The starting design is a nanobody, a single antibody domain, for which the modelling finds no reliable way of sitting on its target, a T9SS C-terminal target domain-containing protein from Chryseotalea sanaruensis. All structures and binding effects described here come from computation rather than measurement.

Target sequence: MTNARSLQITPDCDQFNVKVTVDQNNKVVLEVTGLKGKQLLHLVGNKGFAKQNISEEELNNLGKGSYVLIVIDQKGSENFCQKHVDFTIN

Starting nanobody: QVQLVESGGGLVQSGDSLRLSCTASGRISDDFTLGWYRQAPGKRRELVADIFIGGLTLYADSVKGRFTISRDNTKDTVYLQMNSLKPEDTAVYYCNAWNRNTGVNYWGKGTQVTVSS

Predicted structure:
Amino acid sequence: MTNARSLQITPDCDQFNVKVTVDQNNKVVLEVTGLKGKQLLHLVGNKGFAKQNISEEELNNLGKGSYVLIVIDQKGSENFCQKHVDFTIN
Amino acid sequence: QVQLVESGGGLVQSGDSLRLSCTASGRISDDFTLGWYRQAPGKRRELVADIFIGGLTLYADSVKGRFTISRDNTKDTVYLQMNSLKPEDTAVYYCNAWNRNTGVNYWGKGTQVTVSS
Repeated sequence: MTNARSLQITPDCDQFNVKVTVDQNNKVVLEVTGLKGKQLLHLVGNKGFAKQNISEEELNNLGKGSYVLIVIDQKGSENFCQKHVDFTIN
Repeated sequence: QVQLVESGGGLVQSGDSLRLSCTASGRISDDFTLGWYRQAPGKRRELVADIFIGGLTLYADSVKGRFTISRDNTKDTVYLQMNSLKPEDTAVYYCNAWNRNTGVNYWGKGTQVTVSS
């Protein structure tokens, strides 16, 4: 029989929600609800852009391109909830 | 269900290389972001590298230029090539698969990497 760790309960991430909108002035608005721990942001874009621990301020200094924002709720030393959100700067 | 099994960890000297492998028991589709995370004693689990659909990669600043993530979907396997290892890289390394369609994370049980000075 497997031990308790091989049957690890996936953290309940249903209340962790992320929305990104980009307005007509290319302002990126990040809305995060249900955050229980430390928020971490990582960004990957086309043309090789990648940055760990990006700030919300940095989201508003992006060049034209397509991006994936990785938003993590780190709710403890071993617990992650994460969502990936695509957006485009035109 | 996807089960992930890591291998390739061990005890090495500063400056050495290791290659970690993580094999999925279920099919890894193009819908998965695959990654490596690590947890050192007394620290939170942190991202080491992700590889996305289309081959885009993200690396922690502390490993850029030394570590390379790759995937082979024909073998349902993700790799982490670790070069120029430092004592600061000592950690349990975990494989991660994140399903974009369901939002579910799958984690391996981890493999220990220890780098002596």

Residues are numbered sequentially along each chain, without an antibody numbering scheme. Every replacement is made in the binder, and each variant is compared with the working design, the best one so far.

The first variant, L58I in the CDR2 loop, is predicted to bind more weakly. Isoleucine moves the side chain's branch closer to the backbone, but neither version has a dependable placement on the target, so contacts cannot explain the loss.

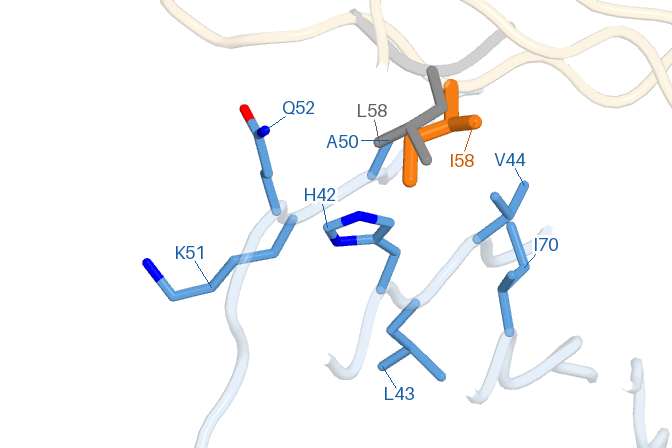
L58I with target H42, L43, V44, A50, K51, Q52 and I70; in the close-ups, the old side chain is gray, the new one orange and target residues blue. Only one of the repeated predictions is pictured each time, with dashes for its possible hydrogen bonds; the text goes by what most predictions agree on, which may be fewer bonds.

Next door, T57G also has a negative predicted effect. Glycine removes the side chain and may loosen the loop, though the binder's position remains too uncertain to say more.

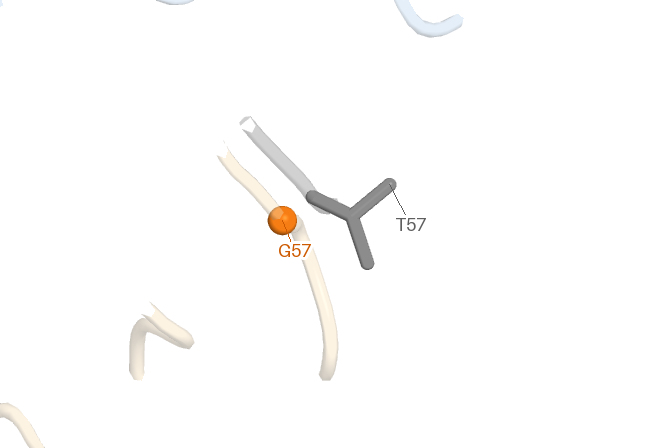
T57G, with no target residue near enough to be drawn.

N105L, in CDR3, leaves predicted binding about the same. Trading a polar amide for a hydrophobic group of similar size does not settle the binder, and the starting sequence remains the working design.

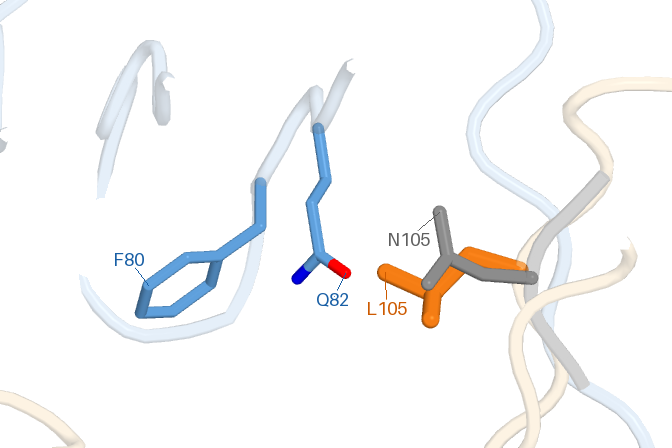
N105L with target F80 and Q82.

With D50Y in CDR2, predicted binding is stronger, and the nanobody now takes up a defined position. The tyrosine rests against target I70 and H84 and hydrogen-bonds to target Q82. A short, charged aspartate is costly to bury beside a hydrophobic residue, whereas tyrosine offers a ring for packing and a hydroxyl for a polar partner, which probably suits this mixed surface. D50Y enters the working design.

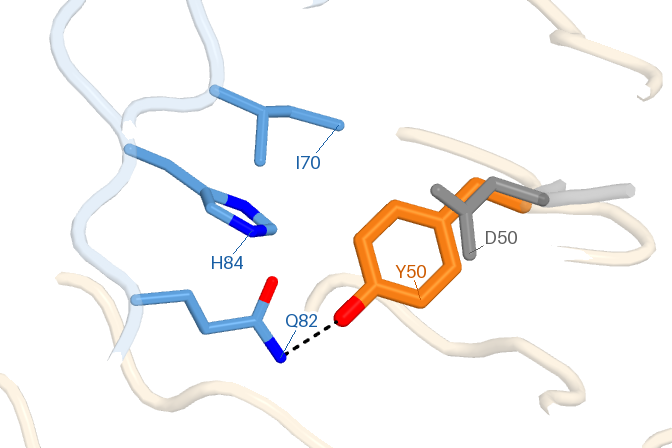
D50Y with target I70, Q82 and H84.

F52V, also in CDR2, brings a predicted gain. Phenylalanine lies against target V44, V68 and I70, while valine reaches only V44 and V68, and a hydrogen bond from the backbone of binder R45 to target Q74 disappears. Lost contacts do not explain a gain, but a compact side chain may fit this hydrophobic patch more comfortably. F52V is carried forward alongside D50Y.

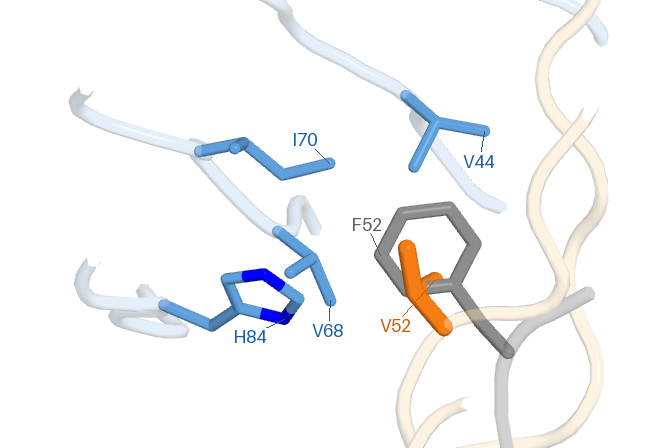
F52V with target V44, V68, I70 and H84.

N105R is predicted to bind far more weakly. In the working design, N105 touches and hydrogen-bonds to target Q82; with arginine, the binder no longer has a reliable placement. The long, charged side chain may be hard to accommodate where a small amide fits.

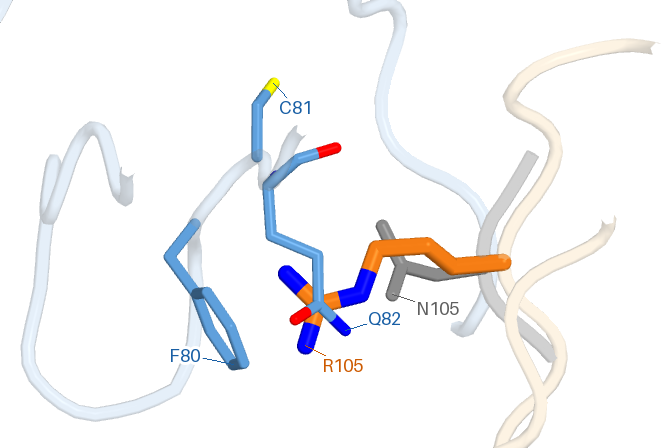
N105R, overlaid on the earlier design's pose, with target F80, C81 and Q82.

For V52W, the predicted effect is negative. Tryptophan keeps valine's contacts with target V44 and V68 and adds I70, just as phenylalanine did. Both aromatics reach further than valine and both fare worse, which suggests that bulk is a burden here.

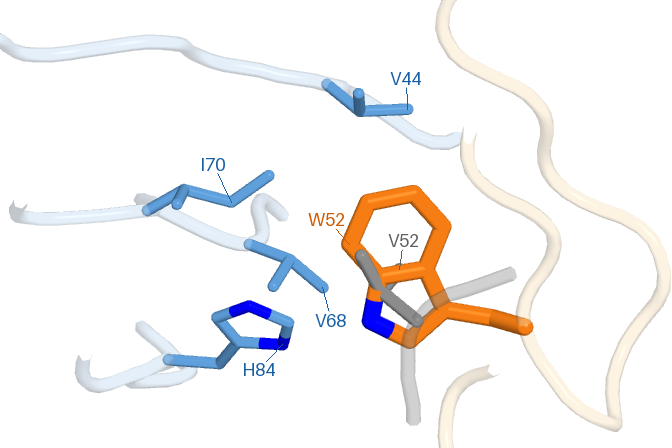
V52W with target V44, V68, I70 and H84.

L56P, in CDR2, gives a predicted loss. Leucine stretches across target V44, G45 and N46, where a strand runs into a loop, but proline touches only V44. Its ring folds back onto the backbone, so the loss probably reflects shorter reach and perhaps a constrained loop.

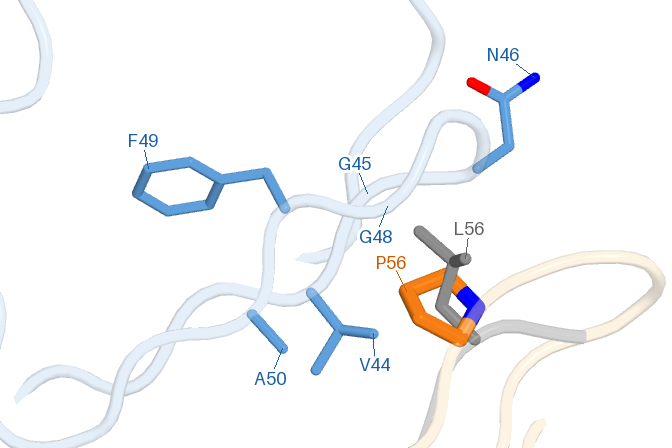
L56P, with the old binder overlaid on the new pose, showing target V44, G45, N46, G48, F49 and A50.

Predicted binding is weaker with N105Y. Tyrosine still lies against target Q82, but its hydrogen bond goes to that residue's backbone. Elsewhere, binder L58 gains contact with target Q52, while binder Y50 loses target H84. As with arginine, the larger side chain may disturb the fit around Q82.

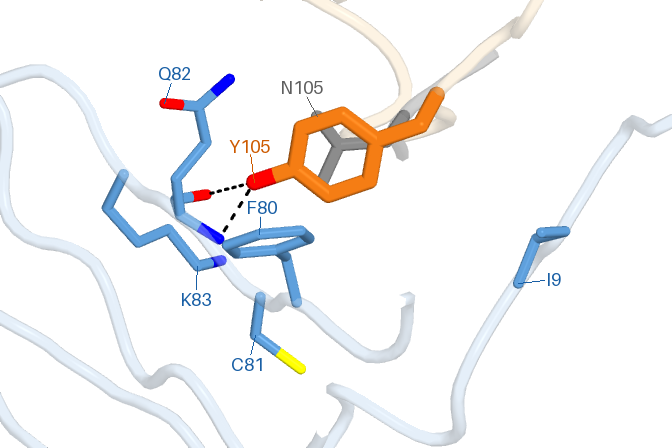
N105Y with target I9, F80, C81, Q82 and K83.

The T57F variant is predicted to bind more weakly. Threonine only grazes target V44 and A50, and phenylalanine does no more, so the added ring finds little to cover. The backbone hydrogen bond from binder R45 to target Q74 returns, leaving the loss unexplained by contacts.

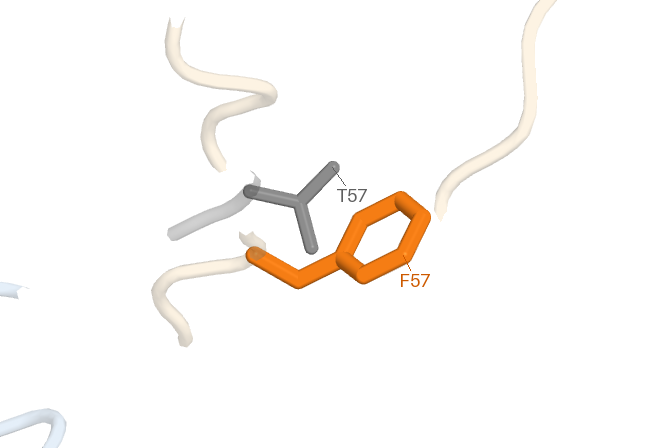
T57F, with no target residue close enough to show.

T57H likewise produces a predicted loss. Histidine brushes only target V44, and neighbouring binder L58 loses its contact with target K51. Since glycine, phenylalanine and histidine all do worse, threonine may matter by supporting the local backbone shape, as beta-branched residues often do.

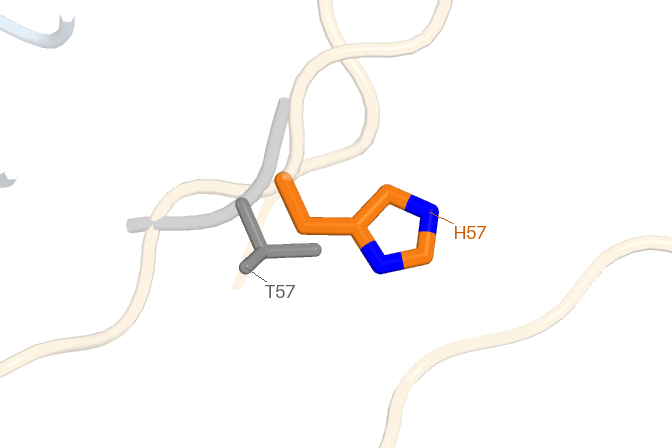
T57H, with no target residue within drawing range.

L58M has a negative predicted effect. Leucine sits against target H42, A50 and K51, whereas the methionine variant has no trustworthy placement. Methionine is also hydrophobic, but it is unbranched and more flexible, so this site may depend on leucine's particular shape.

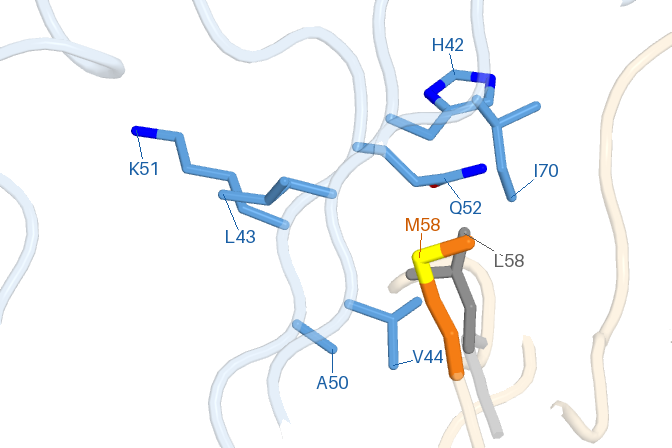
L58M with target H42, L43, V44, A50, K51, Q52 and I70.

In CDR3, W98E weakens predicted binding. Tryptophan contacts target K83 and H84 and hydrogen-bonds to the backbone of target Q82. Glutamate touches Q82 and K83 and forms hydrogen bonds to the K83 and H84 backbones and the H84 side chain, while binder V52 loses target V44. The new bonds may not repay the cost of stripping water from a charged group and giving up an aromatic surface.

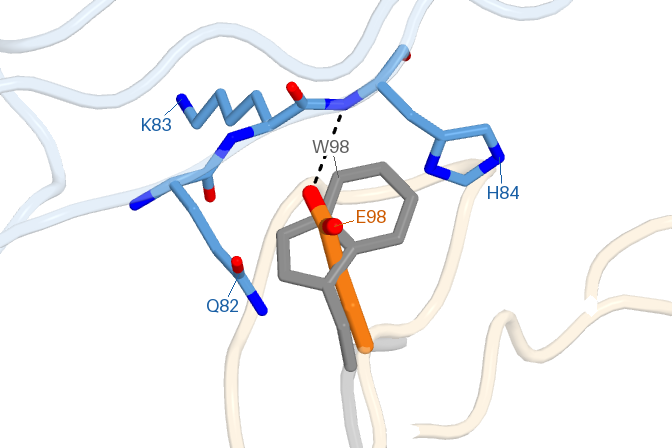
W98E with target Q82, K83 and H84.

G55N, in CDR2, makes no clear difference to predicted binding. Neither glycine nor asparagine keeps a lasting contact with the target, so the added amide has no partner there. The working design retains glycine.

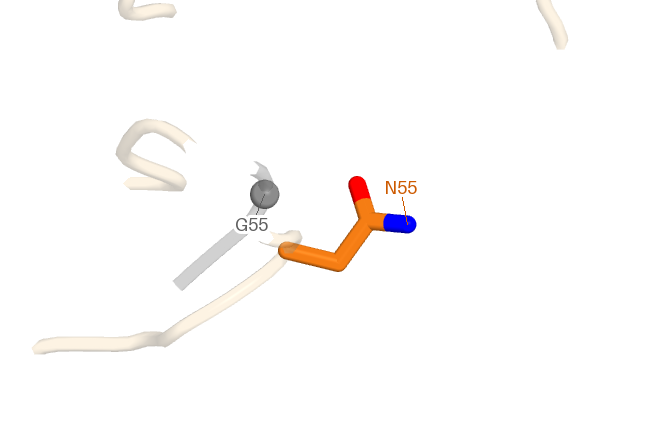
G55N, with no target residue near enough to appear.

With L56V comes a predicted loss. Like proline, valine keeps target V44 but falls short of G45 and N46, and binder V52 also loses target V68. Two shorter side chains giving the same result support the idea that leucine's reach matters.

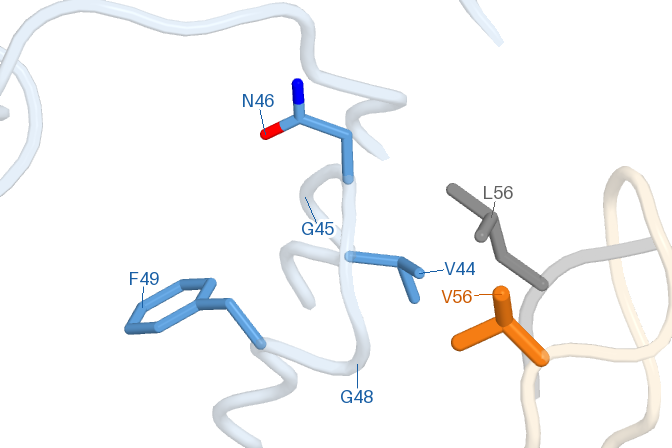
L56V with target V44, G45, N46, G48 and F49.

W98F is predicted to bind far more tightly. Phenylalanine gives up tryptophan's contact with target K83 and its hydrogen bond to the target Q82 backbone, and lies against Q82 and H84. Binder R100 now touches target H84 and hydrogen-bonds to its backbone, and the binder R45 backbone regains its bond to target Q74. In exchange, binder Y50 loses target H84, binder V52 loses target V68, and binder N96 loses a hydrogen bond to target Q82. The smaller ring plausibly lets CDR3 settle better while preserving the aromatic packing that glutamate lacks. W98F joins the working design.

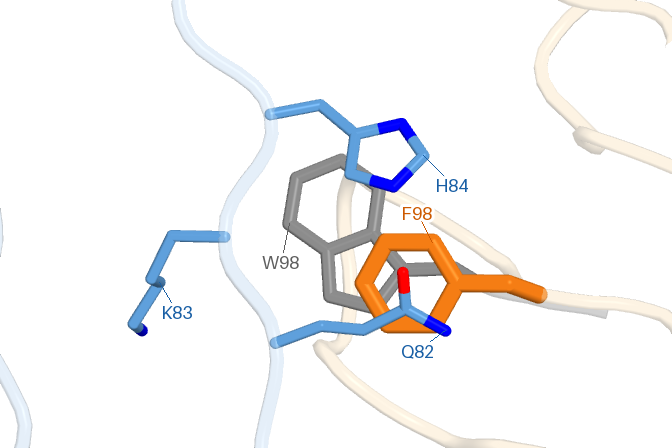
W98F with target Q82, K83 and H84.

Predicted binding is weaker for L58V. Leucine now covers target H42, V44, A50 and K51, and the shorter valine keeps all but H42. Isoleucine and methionine also fell short, so leucine's combination of length and branching seems to count for more than hydrophobicity alone.

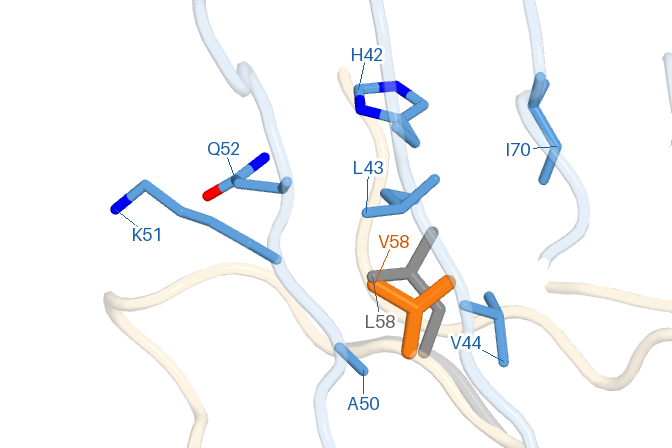
L58V with target H42, L43, V44, A50, K51, Q52 and I70.

The best design overall carries D50Y, F52V and W98F. It is predicted to bind far more tightly than the starting nanobody, and its interface is modelled with confidence.

Final nanobody: QVQLVESGGGLVQSGDSLRLSCTASGRISDDFTLGWYRQAPGKRRELVAYIVIGGLTLYADSVKGRFTISRDNTKDTVYLQMNSLKPEDTAVYYCNAFNRNTGVNYWGKGTQVTVSS

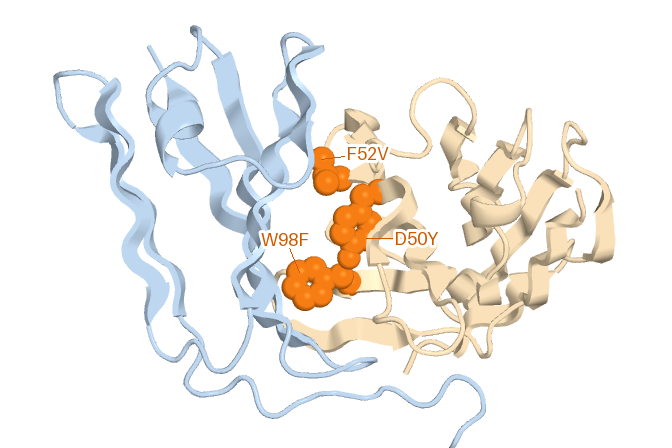
The whole final complex, with the target pale blue, the binder pale orange and the side chains that differ from the start as orange spheres.

Against this target, the predictions favor a binder that covers the exposed strands with well-sized hydrophobic side chains and supplies polar partners around Q82 and H84. In CDR2, that means tyrosine at 50 to meet target I70 and Q82, a compact valine at 52 against target V44, and leucines at 56 and 58 to span target V44 to N46 and reach H42, A50 and K51. In CDR3, they favor phenylalanine at 98 against target Q82 and H84, and a small amide at 105 to hydrogen-bond to Q82.

Other modelled contacts complete the interface, although no variant tests them directly. Binder R100 forms a salt bridge with target D86 and, like binder T33, engages target H84. In the binder's framework, Y37 and W107 lie against target F80, L47 meets target H42, the D61 backbone bonds to target Q52, and Q39, R44 and R45 hold the target stretch from Q74 to E78.

The predictions argue against acidic residues at binder positions 50 and 98, aromatic bulk at 52, long or large side chains at 105, and shorter ones at 56. They also favor leaving T57 and L58 alone. Throughout, the fit of a side chain is a better guide to predicted binding than how many target residues it touches.